Student: Which surface of the target does this antibody Fv cover?

Tutor: The target is a bacterial ABM domain-containing protein. The Fv covers its N-terminal stretch, a neighbouring hydrophobic patch on its helices, and a serine-bearing loop with acidic residues nearby. Every structure here is computed, and each change in binding reflects a prediction about the interface, not a measurement.

Student: Here is the target sequence: MLSIRPLDPVVPIHQQLQCSESPVVLVNLFTVDQDDIPDLLRAWELDANWMKLRAGYISTQLHQAIGGSSMFLNYAVWESVERFREAFSHPDFANALGRYPSSALAMPHLFTKVAVPNICTV

And here is the starting Fv: VH: QVQLVQSGAEVKKPGASVKVSCKASGYSFDDTRLNWMRQAPGQGLEWMGWIVPFLGIPKYADKFQGRVTFTLDTSISTAYMELSRLRSDDTAVYYCAREVDRHNIIGYWGQGTLVTVSS VL: DVVMTQSPLSLPVTLGQPASISCRSSQSLLESKGNTLRHWYLQKPGQSPQLLIYKISNRASGVPDRFSGSGSGTDFTLKISRVEAEDVGVYYCMQELGGILTFGQGTKLEIK

Computed backbone of the complex, before any changes:
Amino acid sequence: MLSIRPLDPVVPIHQQLQCSESPVVLVNLFTVDQDDIPDLLRAWELDANWMKLRAGYISTQLHQAIGGSSMFLNYAVWESVERFREAFSHPDFANALGRYPSSALAMPHLFTKVAVPNICTV
Amino acid sequence: QVQLVQSGAEVKKPGASVKVSCKASGYSFDDTRLNWMRQAPGQGLEWMGWIVPFLGIPKYADKFQGRVTFTLDTSISTAYMELSRLRSDDTAVYYCAREVDRHNIIGYWGQGTLVTVSS
Amino acid sequence: DVVMTQSPLSLPVTLGQPASISCRSSQSLLESKGNTLRHWYLQKPGQSPQLLIYKISNRASGVPDRFSGSGSGTDFTLKISRVEAEDVGVYYCMQELGGILTFGQGTKLEIK
Repeated sequence: MLSIRPLDPVVPIHQQLQCSESPVVLVNLFTVDQDDIPDLLRAWELDANWMKLRAGYISTQLHQAIGGSSMFLNYAVWESVERFREAFSHPDFANALGRYPSSALAMPHLFTKVAVPNICTV
Repeated sequence: QVQLVQSGAEVKKPGASVKVSCKASGYSFDDTRLNWMRQAPGQGLEWMGWIVPFLGIPKYADKFQGRVTFTLDTSISTAYMELSRLRSDDTAVYYCAREVDRHNIIGYWGQGTLVTVSS
Repeated sequence: DVVMTQSPLSLPVTLGQPASISCRSSQSLLESKGNTLRHWYLQKPGQSPQLLIYKISNRASGVPDRFSGSGSGTDFTLKISRVEAEDVGVYYCMQELGGILTFGQGTKLEIK
């Protein structure tokens, strides 16, 4: 089963789920044993196929860490925190956790865009 | 170190509900899955489900789906199991149990709570 | 779904003699690296269960080396090289598959 821990223990994601930001970015960092990577990818594929059918889903992109690291980064966009919370609270989500290898750990956190002059916009 | 202390024994009538508490100490309550098991007198262990305290995500065994609810009060590091529409065959010792680290392995058990369902 | 068949269900043993308990799963785990989520628990009289062996063959902290576990495929075994009086109780195997936990029926070990 996938273990889940806060990426920021000071302001963990379950506190962020009470916010009303729109749109919102989910960053989810995975660690997994090297030998379990194929099982992680299979579980993530099934998880993502379910998630993309939820109201408020916009996009997702999984990234693999370079240089022989067995870390992964998922960057996903949702219409709002509320829509993400509804998907996350769905009874079927618990079933998705059971498909992941026991070495898998996820550290999710929610973000919004920040404007920095001449660099990036919201 | 890690301790799980459960609420005291209860006597209930058929059709009632029972709510068993499990207070955790000696670890971060948010980090690891908490399991619920039961054991009828003279019988084996039966898994009822688990909850991930960090997210409050429960999984229930099919047998208990629709009758059991797991809840949390993270402010006092306490988990609850509520079983409704009690029958005499729900008489059992109920256990909460915590996983050892990231290994998804149950290693710390509460002392058990006897629930007796009788007329 | 998954059925865990434990044998024997009653195990009278002479003090100092070896003991062996087997468990068979109706379905094998497919996790790769020795991550077979199959464990052994001991429930001593009047106590809560305690972890003995995890992931087939790893002894939990404080468990004497007279306890050992082995297994492959659908079958796994707990062995006690020399039974002591403190080993009396009920032994349970357990498997986790897809987030679902299943216990065996239990084996009552007693000194004859």

I number each chain sequentially, with H: for heavy, L: for light and no prefix for the target. Each mutant faces the incumbent, the best design so far. What does H:R102S do?

Tutor: The modelled interaction stays about the same, so the starting design remains the incumbent. In CDR-H3, H:Arg102 rests against Leu105 but lies near the similarly charged Arg5. Serine makes no lasting contact, so lost packing and relieved repulsion may cancel.

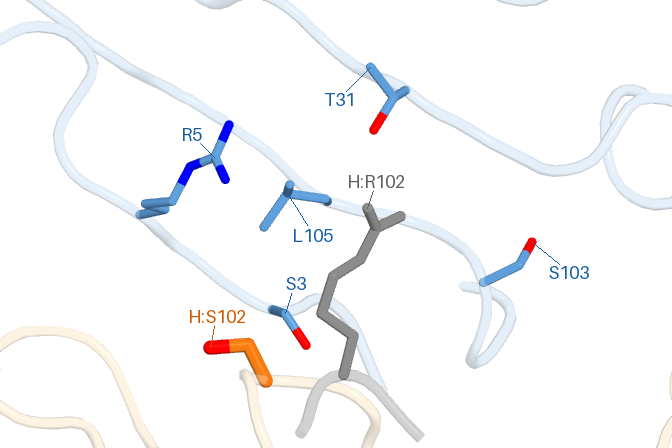
H:R102S is shown with Arg5 and Leu105, with the old side chain gray, the new one orange and target residues blue. In every panel, a dashed line is a polar contact in that particular model; a bond that most other predictions lack is treated as absent in the text.

Student: What about L:G98L, in CDR-L3?

Tutor: The modelled interaction gets stronger, and this mutant becomes the incumbent. Glycine only grazes the target's Gly98, whereas leucine lies against Arg99, plausibly using the hydrocarbon part of that side chain. Elsewhere, H:Asn104 gains packing with Met1, and L:Glu31 loses a hydrogen bond to Ser102.

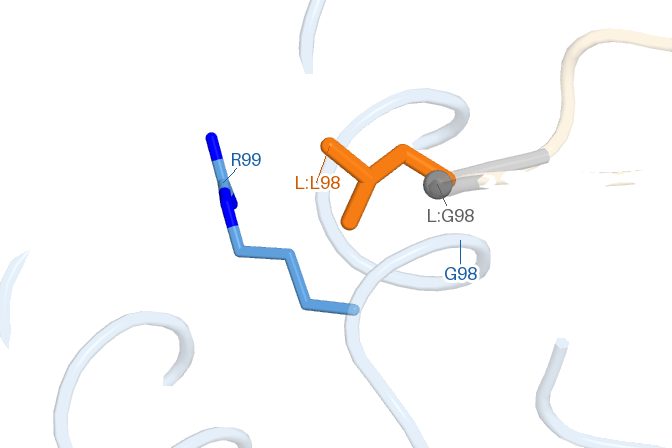
L:G98L is shown beside the target's Gly98 and Arg99.

Student: And H:P58W, in CDR-H2?

Tutor: It leaves the modelled interaction essentially unchanged and is not kept. Proline and tryptophan both merely brush Ala94, so the added bulk finds little to touch, although neighbouring H:Ile57 picks up Leu97.

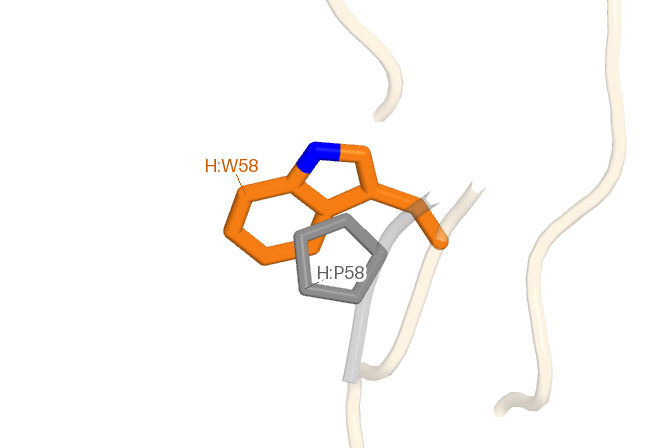
H:P58W is shown with no target residue near enough to draw.

Student: How do H:D30Y, H:I57M and L:N35L fare together?

Tutor: They strengthen the modelled interaction, and all are carried forward. In CDR-H1, tyrosine settles against His14, which aspartate hardly reaches. In CDR-L1, leucine meets Tyr100 and Pro101, where asparagine has no stable partner. Methionine keeps isoleucine's contacts with Phe93 and Ala94. The new packing against target rings is a plausible cause, but no mutation is isolated.

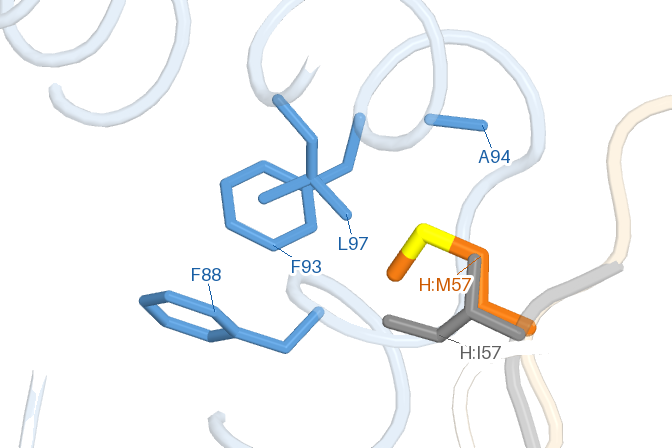
H:I57M is shown among Phe88, Phe93, Ala94 and Leu97.

Student: What happens with H:L55V and H:N104D?

Tutor: The modelled interaction gets weaker, so the incumbent stays. In CDR-H2, H:Leu55 reaches Leu17 and Phe88, while the shorter valine keeps only Phe88. In CDR-H3, aspartate retains asparagine's packing and hydrogen bond at Met1 and adds Ser102. H:Phe54 also gains contacts. Reduced hydrophobic reach or the new charge may outweigh those additions.

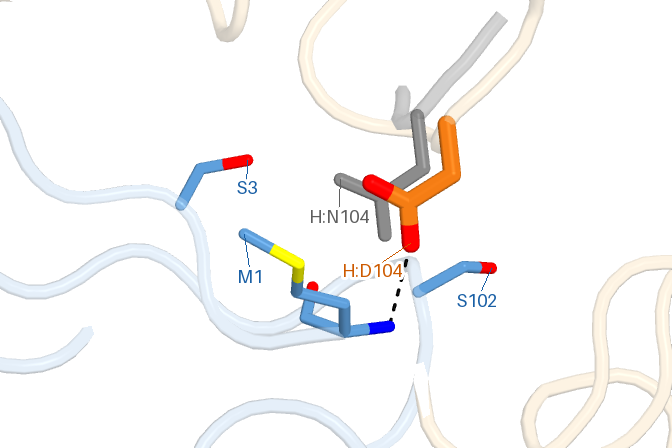
H:N104D is shown with Met1, Ser3 and Ser102.

Student: What about H:D31W with H:K59Q?

Tutor: This pair makes the modelled interaction much weaker and is dropped. In CDR-H1, aspartate touches Arg5, while tryptophan also spreads over Ile4, Pro6, Ile13 and His14. However, H:Phe54 loses Ile13, and H:Leu55 loses Leu17 and Phe88. Glutamine also gives up lysine's hydrogen bond to Asn95. The large ring may displace CDR-H2, the lost bond may matter, or both.

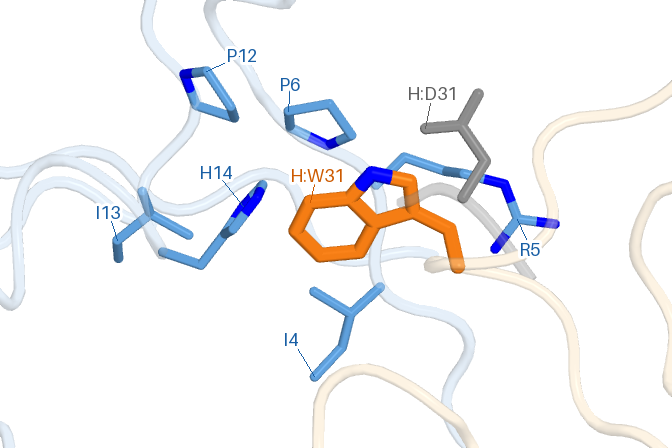
H:D31W is shown with Ile4, Arg5, Pro6, Pro12, Ile13 and His14.

Student: And H:N104Q with L:L35Y?

Tutor: The modelled interaction weakens sharply, and neither is kept. In the incumbent, H:Asn104 hydrogen-bonds to the Met1 backbone and L:Leu35 sits against Tyr100 and Pro101. Both replacements are larger and might crowd these sites, but the mutant cannot be placed reliably on the target, so its contacts offer no explanation.

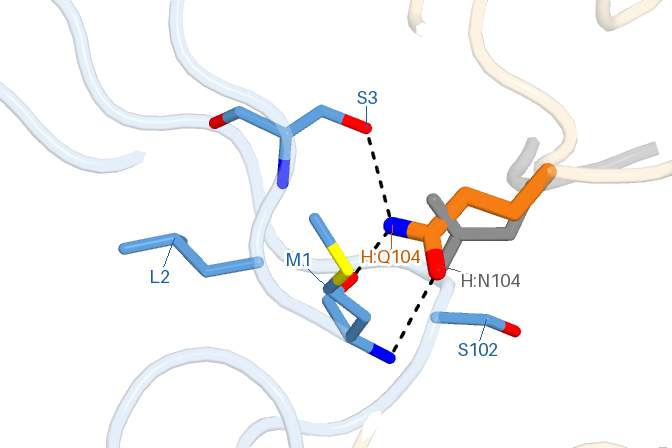
H:N104Q is shown near Met1, Leu2, Ser3 and Ser102.

Student: What does H:R102Q do?

Tutor: It weakens the modelled interaction, so arginine stays. In this incumbent, H:Arg102 hydrogen-bonds to Ser3 through its own backbone, bonds to the Ser103 backbone and leans on Leu105. Glutamine only skims the surface. The starting design lacks those bonds, which may be why serine is tolerated there.

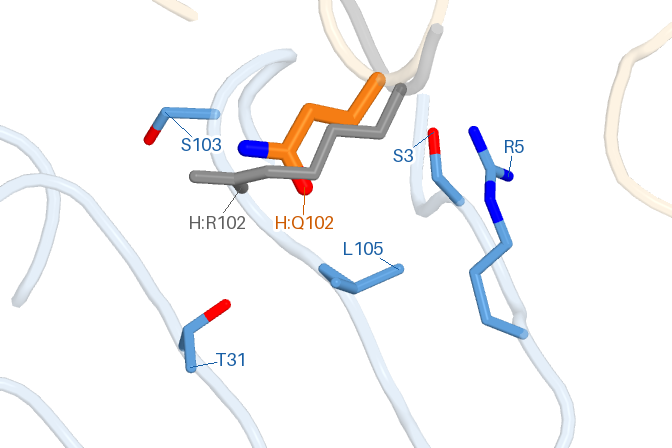
H:R102Q is shown with Ser3, Arg5, Thr31, Ser103 and Leu105.

Student: How about H:R33G and H:H103R?

Tutor: A much weaker modelled interaction results, and the incumbent holds. Arginine in CDR-H3 forms a salt bridge with Asp33, where histidine only grazes Ser102. But glycine in CDR-H1 removes the packing of H:Arg33 against Met1, and H:Leu55 loses Leu17. Glycine may also loosen its loop, though either mutation could be responsible.

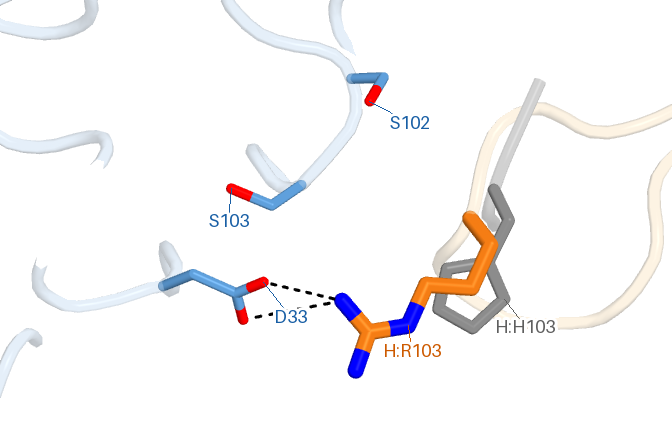
H:H103R is shown with Asp33, Ser102 and Ser103.

Student: What comes of L:G34D with L:G99N?

Tutor: The modelled interaction becomes far weaker, so both glycines stay. L:Gly34 lightly touches Asp39 and Pro101, and L:Gly99 the target's Gly98. The mutant has no dependable predicted placement. Aspartate might be repelled by the acidic surface, or these loops might need backbone shapes that favor glycine.

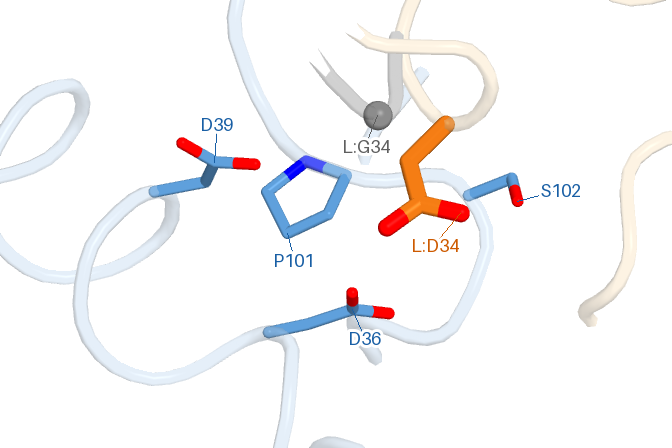
L:G34D is shown near Asp36, Asp39, Pro101 and Ser102.

Student: And H:F54Y with H:R102A?

Tutor: Together they weaken the modelled interaction and are set aside. In CDR-H2, tyrosine keeps phenylalanine's contacts with Ile4 and Ile13, adds Pro12 and Pro108, and hydrogen-bonds to the Ile13 backbone. Alanine keeps the bond to Ser3 but loses Ser103 and Leu105. Given the glutamine result, losing arginine is a likely cost, while tyrosine's own effect is unresolved.

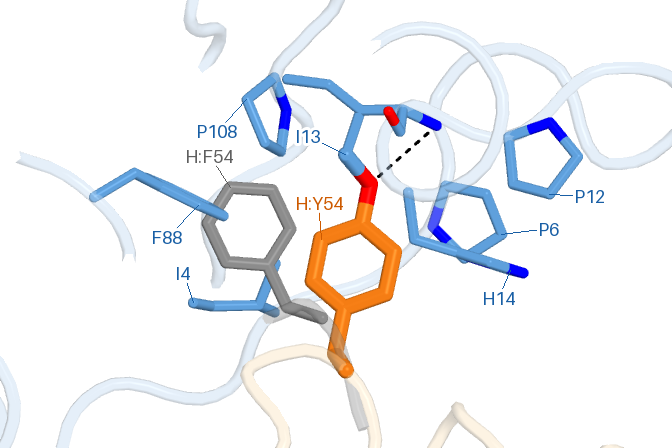
H:F54Y is shown among Ile4, Pro12, Ile13 and Pro108.

Student: What about H:F54R, L:L35Y and L:K55L?

Tutor: The modelled interaction is far weaker, and none is retained. The original residues contact Ile4 and Ile13, Tyr100 and Pro101, and, faintly from CDR-L2, Ser102, respectively. The new arrangement is too uncertain to read. Arginine may suit the isoleucines poorly, and L:L35Y again accompanies a large loss, but neither is tested alone.

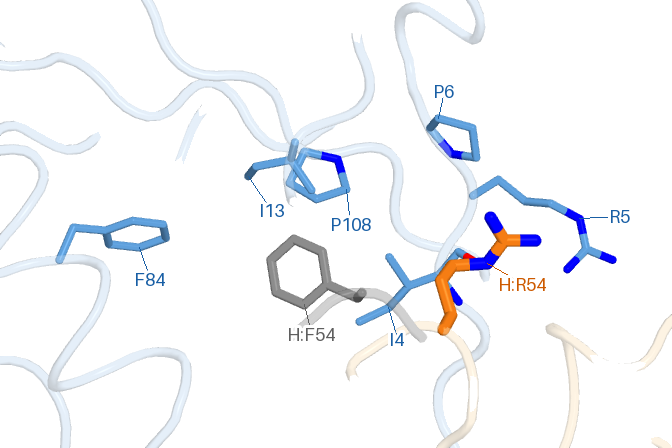
H:F54R is shown with Ile4, Arg5, Pro6, Ile13, Phe84 and Pro108.

Student: What does H:F54L do?

Tutor: It makes the modelled interaction stronger, giving a new incumbent. Leucine keeps Ile4 and Ile13 and adds Arg5, Pro6 and Pro12, while H:Leu55 trades Leu17 for Ile4. A smaller, branched hydrophobic side chain appears to fit this patch better than phenylalanine's flat ring.

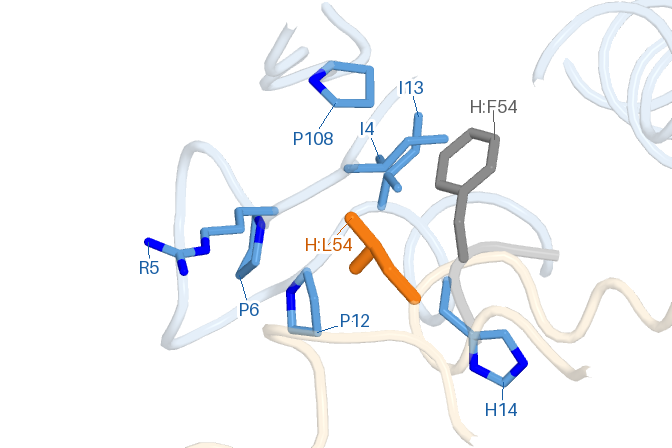
H:F54L is shown among Ile4, Arg5, Pro6, Pro12 and Ile13.

Student: How do H:T32Y and H:M57I fare?

Tutor: The modelled interaction strengthens, and both join the incumbent. In CDR-H1, tyrosine lies against Arg5, whereas threonine has no lasting contact. The restored isoleucine covers Phe93, Ala94 and Leu97 just as methionine does. H:Asn104 gains Ser102, and L:Leu35 loses Tyr100. Aromatic rings often pair well with arginine, which may help here, though the mutations are not separated.

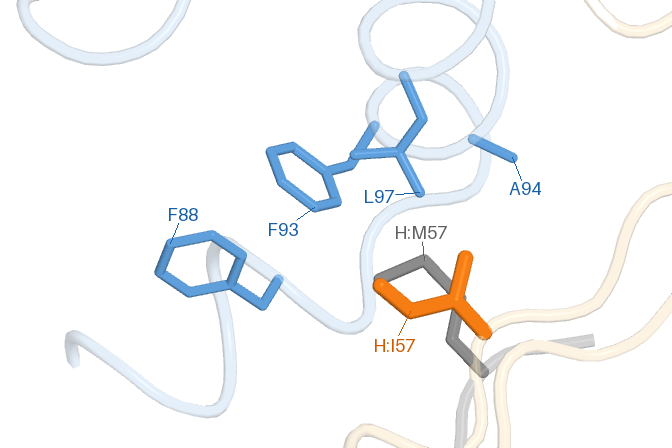
H:M57I is shown with Phe88, Phe93, Ala94 and Leu97.

Student: And H:Y30F with H:N104T?

Tutor: This mutant has a stronger modelled interaction and takes over as incumbent. Phenylalanine keeps tyrosine's packing with Pro6, Pro12 and His14 but loses the hydrogen bond to His14. Threonine gives up asparagine's bond to Met1 and scarcely touches it, and H:Arg102 loses contacts too. Meanwhile, H:Arg33 bonds to the Leu2 backbone, H:Trp50 reaches Leu97, and framework H:Thr74 meets His14. The local contacts do not explain the gain, which may come from the interface resettling.

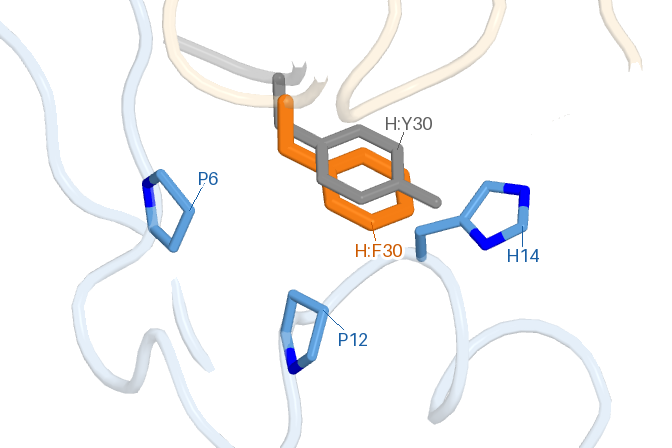
H:Y30F is shown beside Pro6, Pro12 and His14.

Student: What about L:L98D?

Tutor: The modelled interaction holds about level, and leucine stays. Aspartate exchanges packing against Arg99 for glancing contact with Gly98 and Arg99, forming no salt bridge despite the opposite charges. L:Leu35 gains Asp39, while H:Phe30 loses Pro6.

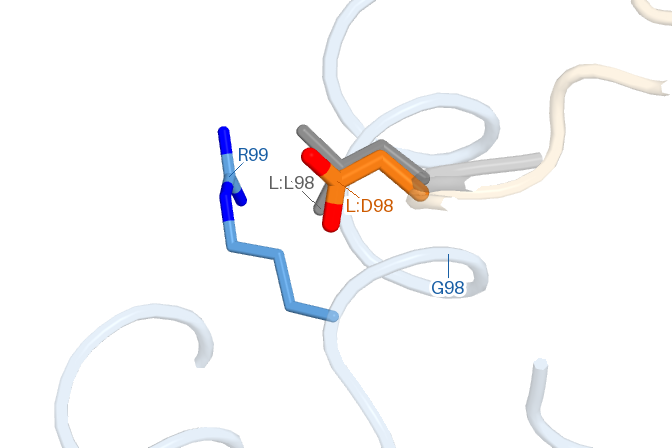
L:L98D is shown with the target's Gly98 and Arg99.

Student: And L:L98F?

Tutor: There is little change in the modelled interaction, so the incumbent stands. Phenylalanine rests against Arg99 as leucine does. Since aspartate is also tolerated, that packing seems dispensable in this background, and the earlier gain may partly reflect replacing a flexible glycine.

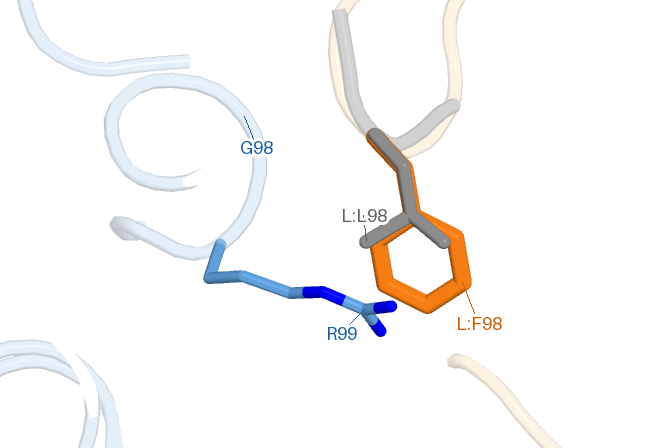
L:L98F is shown beside the target's Gly98 and Arg99.

Student: Which design is best overall?

Tutor: It carries H:D30F, H:T32Y, H:F54L, H:N104T, L:N35L and L:G98L relative to the start. Its modelled interaction is far stronger, and its interface is predicted with confidence. Its sequence is: VH: QVQLVQSGAEVKKPGASVKVSCKASGYSFFDYRLNWMRQAPGQGLEWMGWIVPLLGIPKYADKFQGRVTFTLDTSISTAYMELSRLRSDDTAVYYCAREVDRHTIIGYWGQGTLVTVSS VL: DVVMTQSPLSLPVTLGQPASISCRSSQSLLESKGLTLRHWYLQKPGQSPQLLIYKISNRASGVPDRFSGSGSGTDFTLKISRVEAEDVGVYYCMQELLGILTFGQGTKLEIK

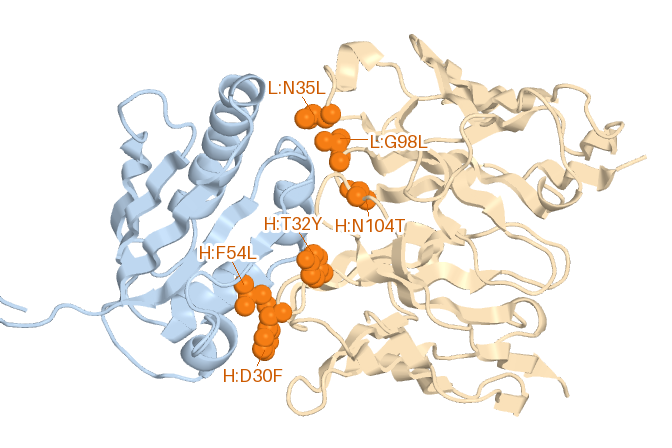
The whole complex is shown with the target pale blue, the binder pale orange and side chains that differ from the start as orange spheres.

Student: So what does this target want from a binder?

Tutor: The predictions favor a hydrophobic CDR-H2, with H:Leu54 and H:Leu55 against Ile4 and Ile13, H:Ile57 against Phe88, Phe93 and Ala94, and H:Trp50 against Met1 and Leu97. Leucine over phenylalanine at H:54 is supported by a single mutation, while aromatics at H:30 and H:32 are favored only as parts of combinations.

Around that core, they favor polar partners: H:Asp101 for Arg5, H:Arg33 for the N-terminus, H:Lys59 for Asn95, and H:Arg102 and H:His103 for the serine loop. On the light chain, leucine appears to suit L:35, and L:98 accepts leucine, phenylalanine or aspartate.

They disfavor shortening H:Arg102 once it forms its hydrogen bonds. With less certainty, because the mutations come in groups, they also disfavor tyrosine at L:35, tryptophan at H:31, glycine at H:33, arginine at H:54, valine at H:55, and replacing L:Gly34 and L:Gly99. A new contact is worth judging alongside whatever the rest of the modelled interface gives up.